User: The target is a DUF1353 domain-containing protein.

Target sequence: MSAFTEKLIVSLEKDGKHWQLEKEFEYYTEIFGDRKYIQIPKGFTTDFASIPKIFHSFIEDRDKYNKAAVVHDYLYSSKMFDRKTSDRIFLEAMEVVGISKFKRYLFYLTVRLFGWLYWRGYV

Starting minibinder: MINLSAEELYRLIARSGAPQEVVISAFVIVEVYRRGLVSDDEAAKHLNKLAEKHGIDVDELYRRAQ

Here is the predicted structure of the unmutated complex.
């Protein structure tokens, strides 16, 4: 079963934009048919900006979104899987935290269409 | 208020002179519908909310296009 096991604990960096993980954070994905662990290390930094600001009004529960977003940002940074797989894990993680069908597909298609800019480092 | 489809709403927003970010948002919303992930009514509802938030009078735009 796909699951988050712990609370996301972060602190704001001096730039007021990036957040750093105070403790390691784990996500269990099952998109490969077997459970795989994604362990995000203490000290990983993210701005939680997986989607354009225009869509931020669709984020009803920032804590739920942030859990899925940090997993996605880590997958983009680490490149342990290809981008398509990383985006599918993002979709799974959003479903696990209870983001509605419309909203999780809105966010998923956004990263499918525009995520390559971040993946390649152009932004 | 005119009951417009998601496709009609997208076209009106896209041709309204709205900022690119708004047009991209409308495009992704209608794309969720086009892929069969939500109903026309649900996508249209979100497109109407997007237009309203950004001051786009879709009923007026529709009437002008007739």
């Amino acid at each position: 079963m796909s699951a988050f096991t712990e609370k996301l604990i972060v602190s704001l960096e001096k730039d007021g934009k990036h957040w750093q993980l105070e403790k390691e954070f784990e996500y269990y994905t099952e998109i490969f048919g077997d459970r795989k662990y994604i362990q995000i290390p203490k000290g990983f930094t993210t701005d939680f900006a997986s989607i354009p600001k225009i869509f931020h009004s669709f984020i009803e529960d920032r804590d739920k979104y942030n859990k899925a977003a940090v997993v996605h940002d880590y997958l983009y940074s680490s490149k342990m899987f290809d981008r398509k797989t990383s985006d599918r894990i993002f979709l799974e993680a959003m479903e696990v935290v209870g983001i509605s069908k419309f909203k999780r597909y809105l966010f998923y298609l956004t990263v499918r269409l525009f995520g390559w800019l971040y993946w390649r480092g152009y932004v | 208020m005119i009951n417009l489809s998601a496709e009609e709403l997208y076209r009106l927003i896209a041709r309204s002179g709205a900022p690119q970010e708004v047009v991209i948002s409308a495009f992704v919303i209608v794309e969720v519908y086009r892929r069969g992930l939500v109903s026309d009514d649900e996508a249209a509802k979100h497109l109407n909310k997007l237009a309203e938030k950004h001051g786009i009078d879709v009923d007026e735009l529709y009437r002008r296009a007739q």

Advisor: All structures and effects on binding discussed here are a model's predictions, plausible guesses rather than measurements.

User: What does p.Leu37Ile/p.His46Phe do? The binder's Leu37, in a loop, rests on the target's Tyr105, and His46, in helix 3, on the target's Phe102.

Advisor: It ranks about level with the starting design, which remains the current lead. Ile37 adds the target's Lys101, Phe46 adds Phe58, and binder Leu50 now meets target Ile54. However, binder Val28 leaves target Phe55, and binder Lys53 loses its hydrogen bond to target Ser57. The gains and losses may cancel.

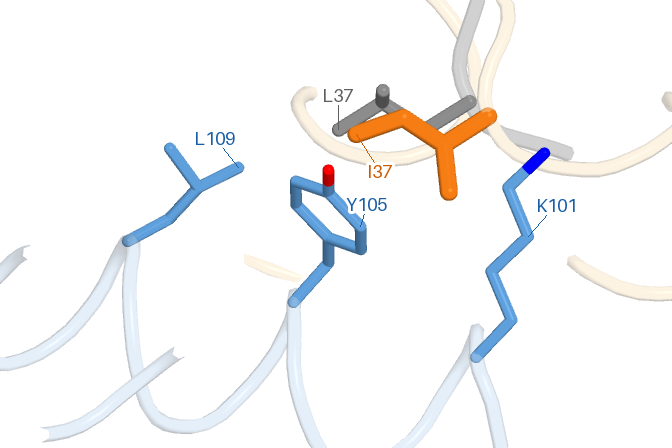
p.Leu37Ile beside target Lys101, Tyr105 and Leu109, with the old side chain gray, the new one orange and target residues blue. Dashes in these pictures mark polar contacts in a single prediction; the discussion ignores those that don't recur across predictions.

User: And p.Val38His? This loop valine lies against the target's Phe102.

Advisor: The predicted effect is negative, and the variant cannot be placed reliably on the target. A larger, more polar imidazole probably fits poorly where a compact hydrocarbon meets the ring.

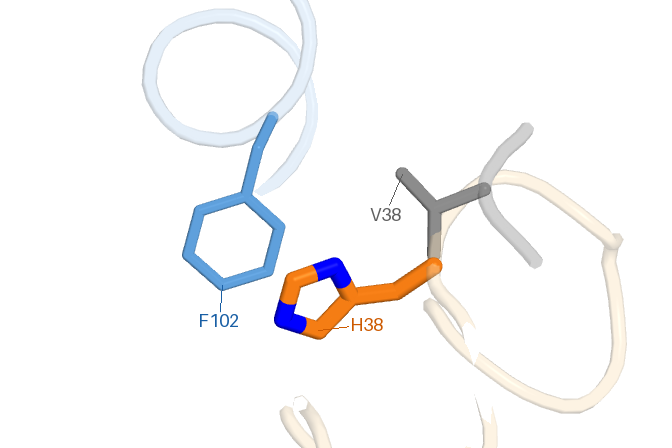
p.Val38His with target Phe102.

User: In p.Phe27Tyr/p.His46Leu, the old Phe27 in helix 2 touches target Leu113, and His46 touches target Phe102. How does it compare?

Advisor: It ranks lower, with an uncertain binding position. One mutation adds a hydroxyl and the other removes a polar ring, but neither can be singled out as the cause.

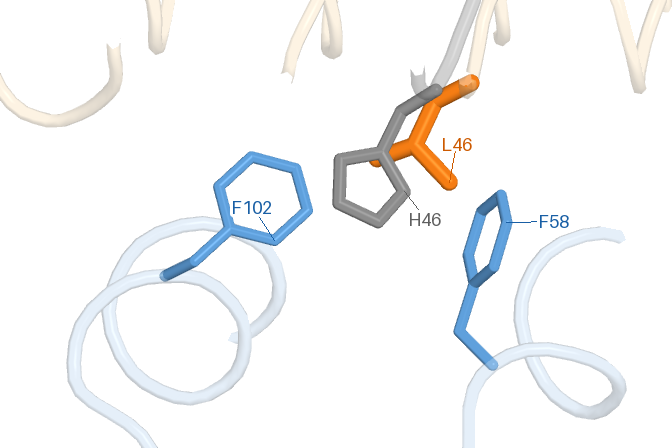
p.His46Leu near target Phe58 and Phe102.

User: What about p.Leu50Phe? Leu50, in helix 3, has no consistent contact with the target.

Advisor: This is a much better predicted binder and becomes the current lead. Phe50 settles against the target's Ile54 and Phe58, while binder Val28 and Glu31 both pick up target Leu109. The larger ring likely bridges a gap to a hydrophobic patch that leucine does not reliably reach, which may also seat helix 2 more snugly.

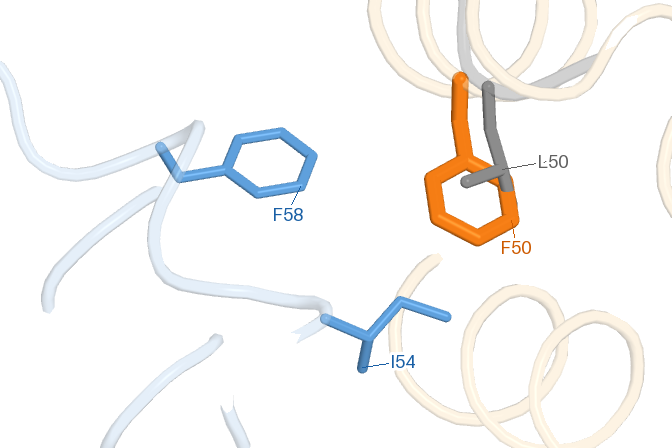
p.Leu50Phe with target Ile54 and Phe58.

User: With Phe50 in place, what does p.Val22Lys/p.Glu31Asp do? Both sit in helix 2, where Val22 grazes target Ile54 and Glu31 leans on target Leu109.

Advisor: The pair is expected to hurt badly, and no dependable complex emerges. Lysine brings a charge near a nonpolar residue, while aspartate has less reach than glutamate and is less comfortable in a helix. Either could be responsible.

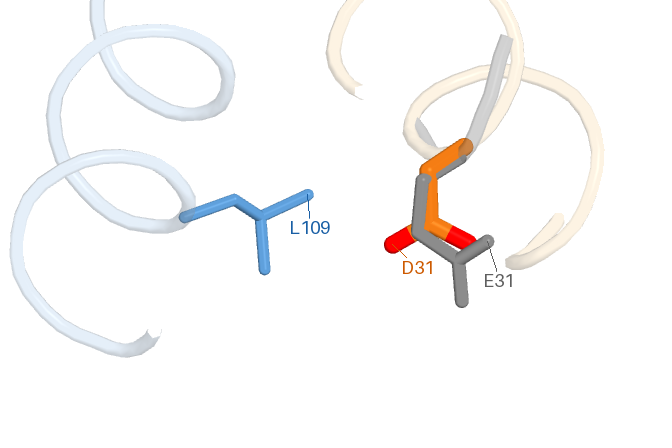
p.Glu31Asp beside target Leu109.

User: How does p.Arg35Lys fare? Arg35, in helix 2, also lies on the target's Leu109.

Advisor: It ranks below the current lead. Lys35 still touches Leu109, but binder Glu31 no longer does. Since the charge is unchanged, arginine's shape may matter, perhaps by holding Glu31 in position a helical turn away.

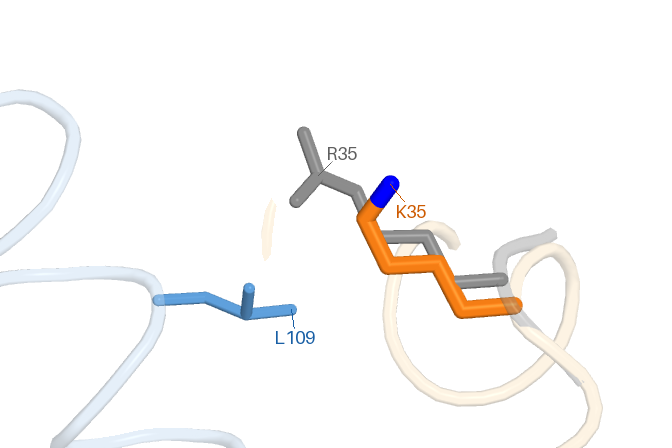
p.Arg35Lys beside target Leu109.

User: Val32, in helix 2, sits among the target's Phe102, Tyr105, Leu106 and Leu109. What happens with p.Val32Arg?

Advisor: The predicted effect is strongly negative, and the binder's placement becomes unclear. A long, charged side chain probably cannot fit into this tight, nonpolar site.

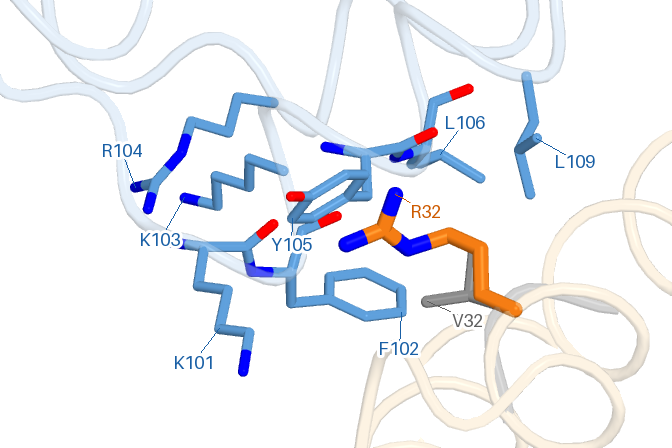
p.Val32Arg laid onto the earlier design's pose, with target residues including Phe102, Tyr105, Leu106 and Leu109.

User: And p.Val32Phe, among those same target residues?

Advisor: It too ranks far lower and lacks a trustworthy pose. Phenylalanine is hydrophobic, so charge cannot explain both results. Together they suggest that the site has room only for something small.

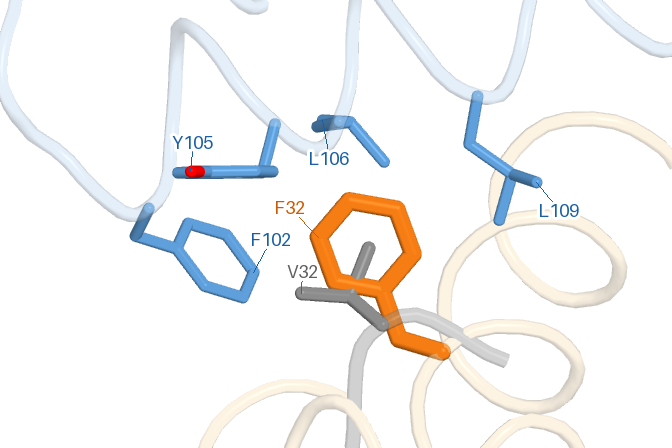
p.Val32Phe among target Phe102, Tyr105, Leu106 and Leu109.

User: What about p.Phe50Tyr, where the binder's ring currently contacts target Ile54 and Phe58?

Advisor: That makes a far poorer predicted binder. Tyr50 keeps Phe58 but loses Ile54, as do the binder's Ser25 and His54. Binder Val28 also leaves target Leu109, although Leu37 gains it. The hydroxyl is probably hard to accommodate in this greasy patch and shifts the surrounding packing.

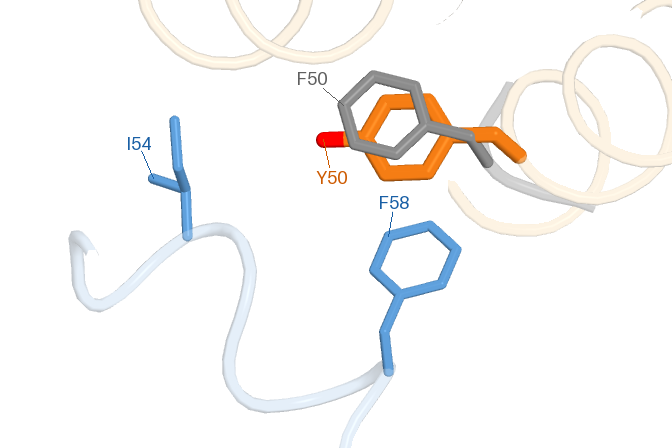
p.Phe50Tyr with target Ile54 and Phe58.

User: Glu42, in helix 3, only brushes the target's Phe102. What is predicted for p.Glu42Tyr?

Advisor: It is expected to hurt considerably. Tyr42 does make fuller contact with Phe102, but binder Val28 and Glu31 both come off target Leu109. The bulky ring may alter how the binder sits, so that a local gain costs more elsewhere.

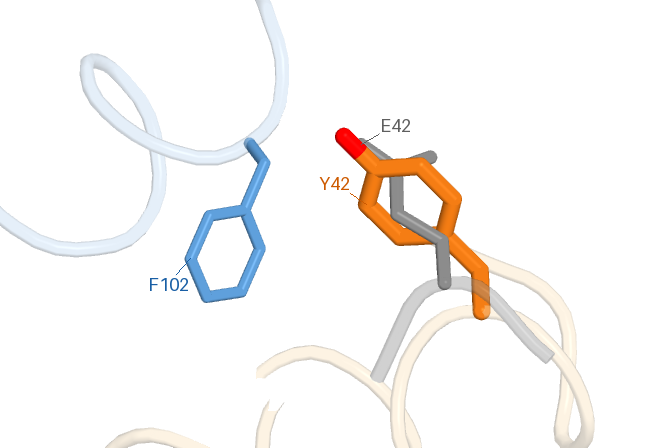
p.Glu42Tyr next to target Phe102.

User: How about p.His46Gln, at the binder histidine that touches target Phe102?

Advisor: This variant ranks higher and takes over as the current lead. Gln46 stays on Phe102, while a backbone hydrogen bond from binder Leu37 to target Lys101 disappears, so the contacts do not explain the gain. Glutamine's flexibility and greater preference for helices might contribute.

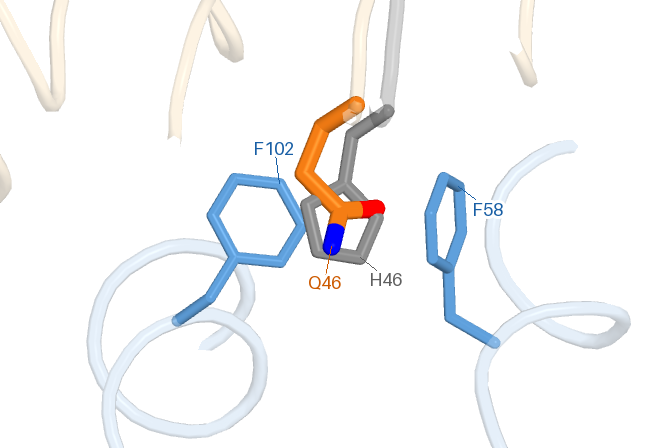
p.His46Gln near target Phe58 and Phe102.

User: On the design carrying Phe50 and Gln46, what does p.Glu31His do? Glu31 rests on target Leu109.

Advisor: The predicted effect is sharply negative. His31 makes only glancing contact with Leu109, and binder Val28 loses that residue, though the Leu37 backbone bond to target Lys101 returns. Glutamate's flexible stem may lie along the leucine in a way that a rigid ring cannot.

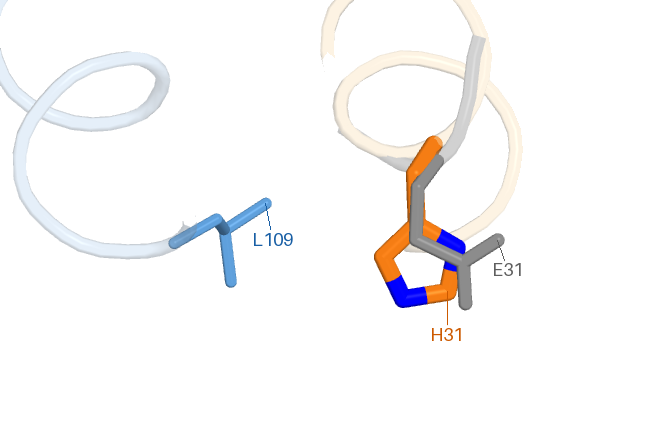
p.Glu31His beside target Leu109.

User: The binder's His54, in helix 3, touches the target's Ile54. What comes of p.His54Asn?

Advisor: The ranking is essentially unchanged, so the current lead keeps histidine. Asn54 has no lasting contact with the target, which suggests that this interaction contributes little.

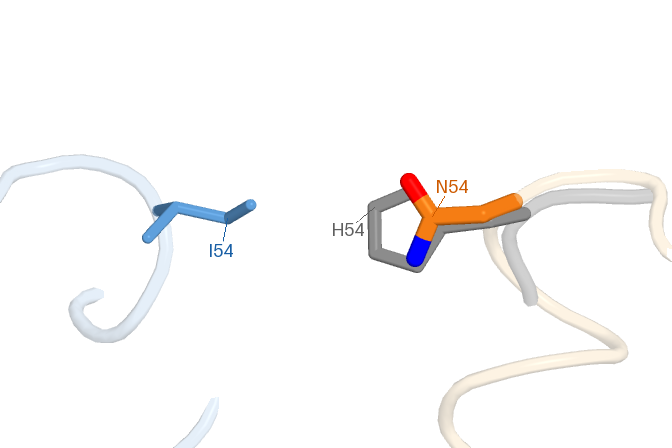
Binder mutation p.His54Asn near target Ile54.

User: And p.Glu21Arg/p.Glu31Val? In helix 2, Glu21 meets target Ile54 and Glu31 meets target Leu109.

Advisor: It ranks far lower, and where it would sit is uncertain. The charge reversal and the short, branched valine cannot be judged separately, although the result fits the earlier signs that Glu31 is hard to replace.

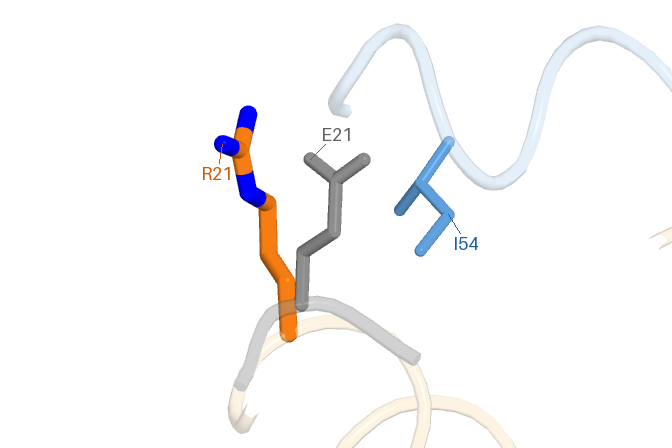
p.Glu21Arg near target Ile54.

User: What does p.Leu37Glu do to the loop residue lying on target Tyr105?

Advisor: The predicted effect is neutral, and the current lead stands. Glu37 keeps Tyr105 and forms a backbone hydrogen bond to target Lys101, a bond that needs no particular side chain. The position is probably exposed enough to tolerate a charge.

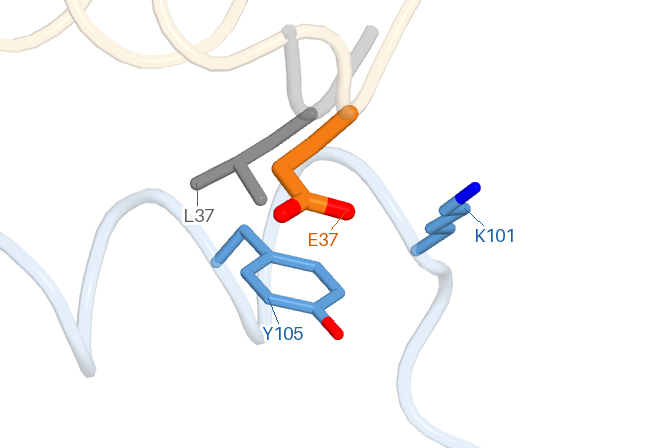
p.Leu37Glu with target Lys101 and Tyr105.

User: How does p.Glu42Tyr fare now that Gln46 is present? Glu42 still just skims target Phe102.

Advisor: Again it is a poorer predicted binder, though by a smaller margin. Tyr42 and binder Val32 both gain packing against Phe102, and binder Leu37 packs against target Lys101. These added contacts do not account for the drop, but tyrosine is disfavored in both backgrounds.

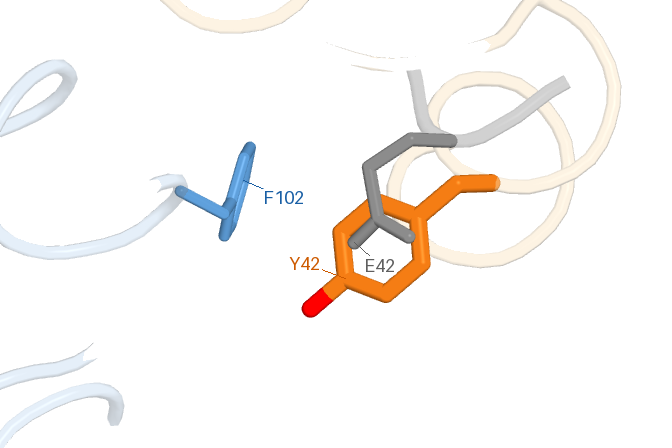
p.Glu42Tyr beside target Phe102.

User: Val28, in helix 2, nestles against the target's Phe55, Leu106 and Leu109. What about p.Val28Trp?

Advisor: It is expected to hurt severely, and the variant finds no convincing position on the target. As at position 32, valine probably fills the available space already, so an indole would force the surfaces apart.

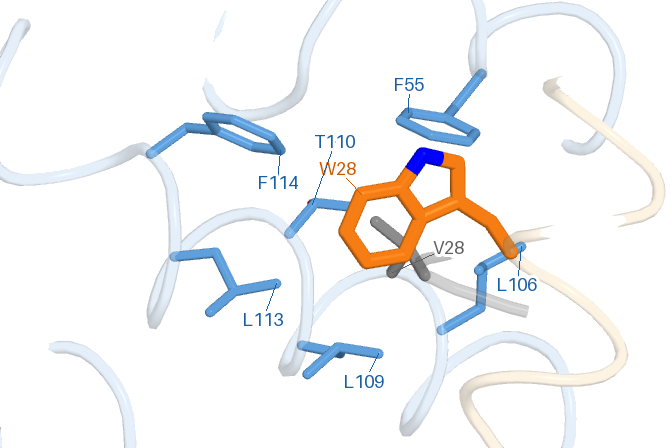
p.Val28Trp amid target residues including Phe55, Leu106 and Leu109.

User: What is the outcome of p.Ser25Gly/p.Leu37Trp? Ser25, in helix 2, contacts target Ile54 and Phe55, and Leu37 contacts target Tyr105.

Advisor: The predicted effect is positive, and this becomes the current lead. Trp37 spreads across the target's Tyr105, Tyr108 and Leu109 and makes the backbone hydrogen bond to Lys101, while Gly25 keeps just a light touch on Phe55. Binder Lys53 gains target Ser57, whereas binder Arg35 loses target Leu109 and binder His54 loosens from target Ile54. The indole's broad coverage is a plausible reason, but glycine may also allow a closer approach, and neither mutation appears alone.

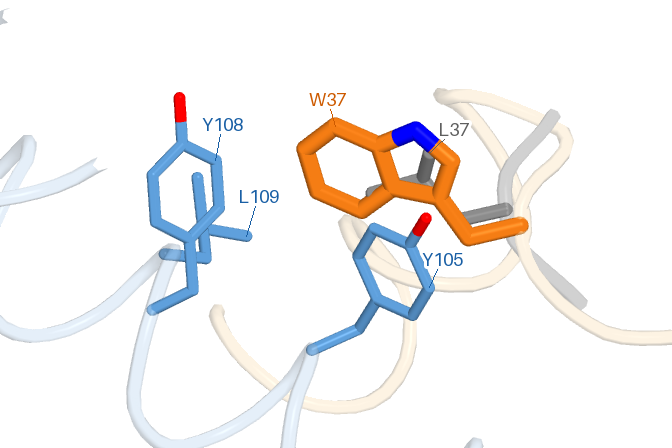
p.Leu37Trp with target Tyr105, Tyr108 and Leu109.

User: With Gly25 and Trp37 carried forward, what does p.Phe27Tyr/p.His54Tyr do? The binder's Phe27 and His54 now only graze target Leu113 and Ile54, respectively.

Advisor: It ranks about the same, so the current lead stays. Tyr27 remains marginal on Leu113, and binder Tyr54 sits more firmly on target Ile54 with no evident benefit. Both positions seem peripheral in this design.

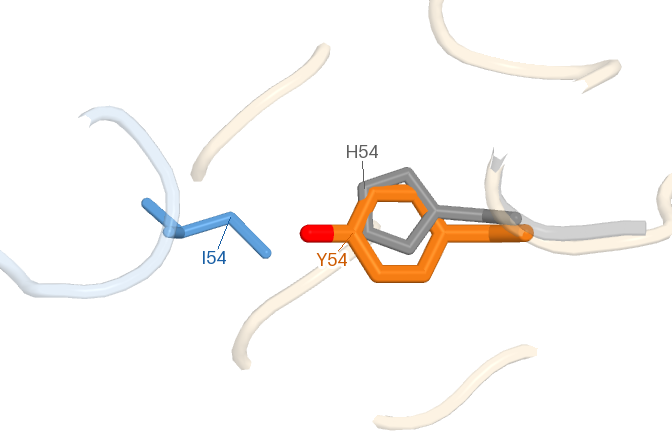
Binder mutation p.His54Tyr near target Ile54.

User: Which design ranks highest overall?

Advisor: The one carrying p.Ser25Gly/p.Leu37Trp/p.His46Gln/p.Leu50Phe. It is a far better predicted binder than the starting design, and its interface is modelled with confidence.

Its sequence is: MINLSAEELYRLIARSGAPQEVVIGAFVIVEVYRRGWVSDDEAAKQLNKFAEKHGIDVDELYRRAQ

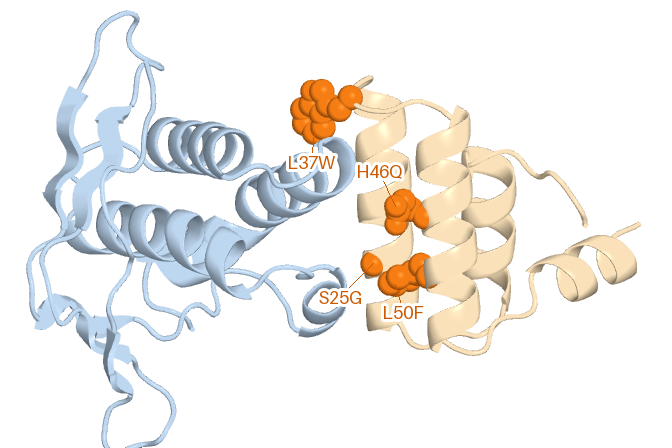
The whole final complex, with the target pale blue, the binder pale orange and the side chains that differ from the start as orange spheres.

User: What does this target want from a binder?

Advisor: The predictions favor close hydrophobic packing on the target's helices, with each side chain sized to its site. At the center, binder Val28 and Val32 together cover the target's Phe55, Tyr105, Leu106 and Leu109, and small nonpolar residues appear to suit both positions. Binder Ile24 extends this surface to target Phe114.

Large rings are favored where there seems to be space to fill. Phenylalanine at binder position 50, against target Ile54 and Phe58, gives the largest predicted gain. Loop position 37 is tolerant, and tryptophan there, paired with Gly25, ranks higher while covering target Tyr105, Tyr108 and Leu109.

Around target Phe102, the preferred arrangement is the binder's nonpolar Ile29 and Val38 alongside the flexible, polar Glu42 and Gln46. Beside target Leu109, glutamate is favored at binder position 31, and arginine over lysine at 35. Binder position 54 appears to matter little.

The predictions argue against bulk at binder positions 28 and 32, histidine at 31 or 38, tyrosine at 42, and a hydroxyl on the ring at 50. An added contact is not enough by itself, and it is most likely to help when the central packing against target Leu109 and Ile54 stays intact.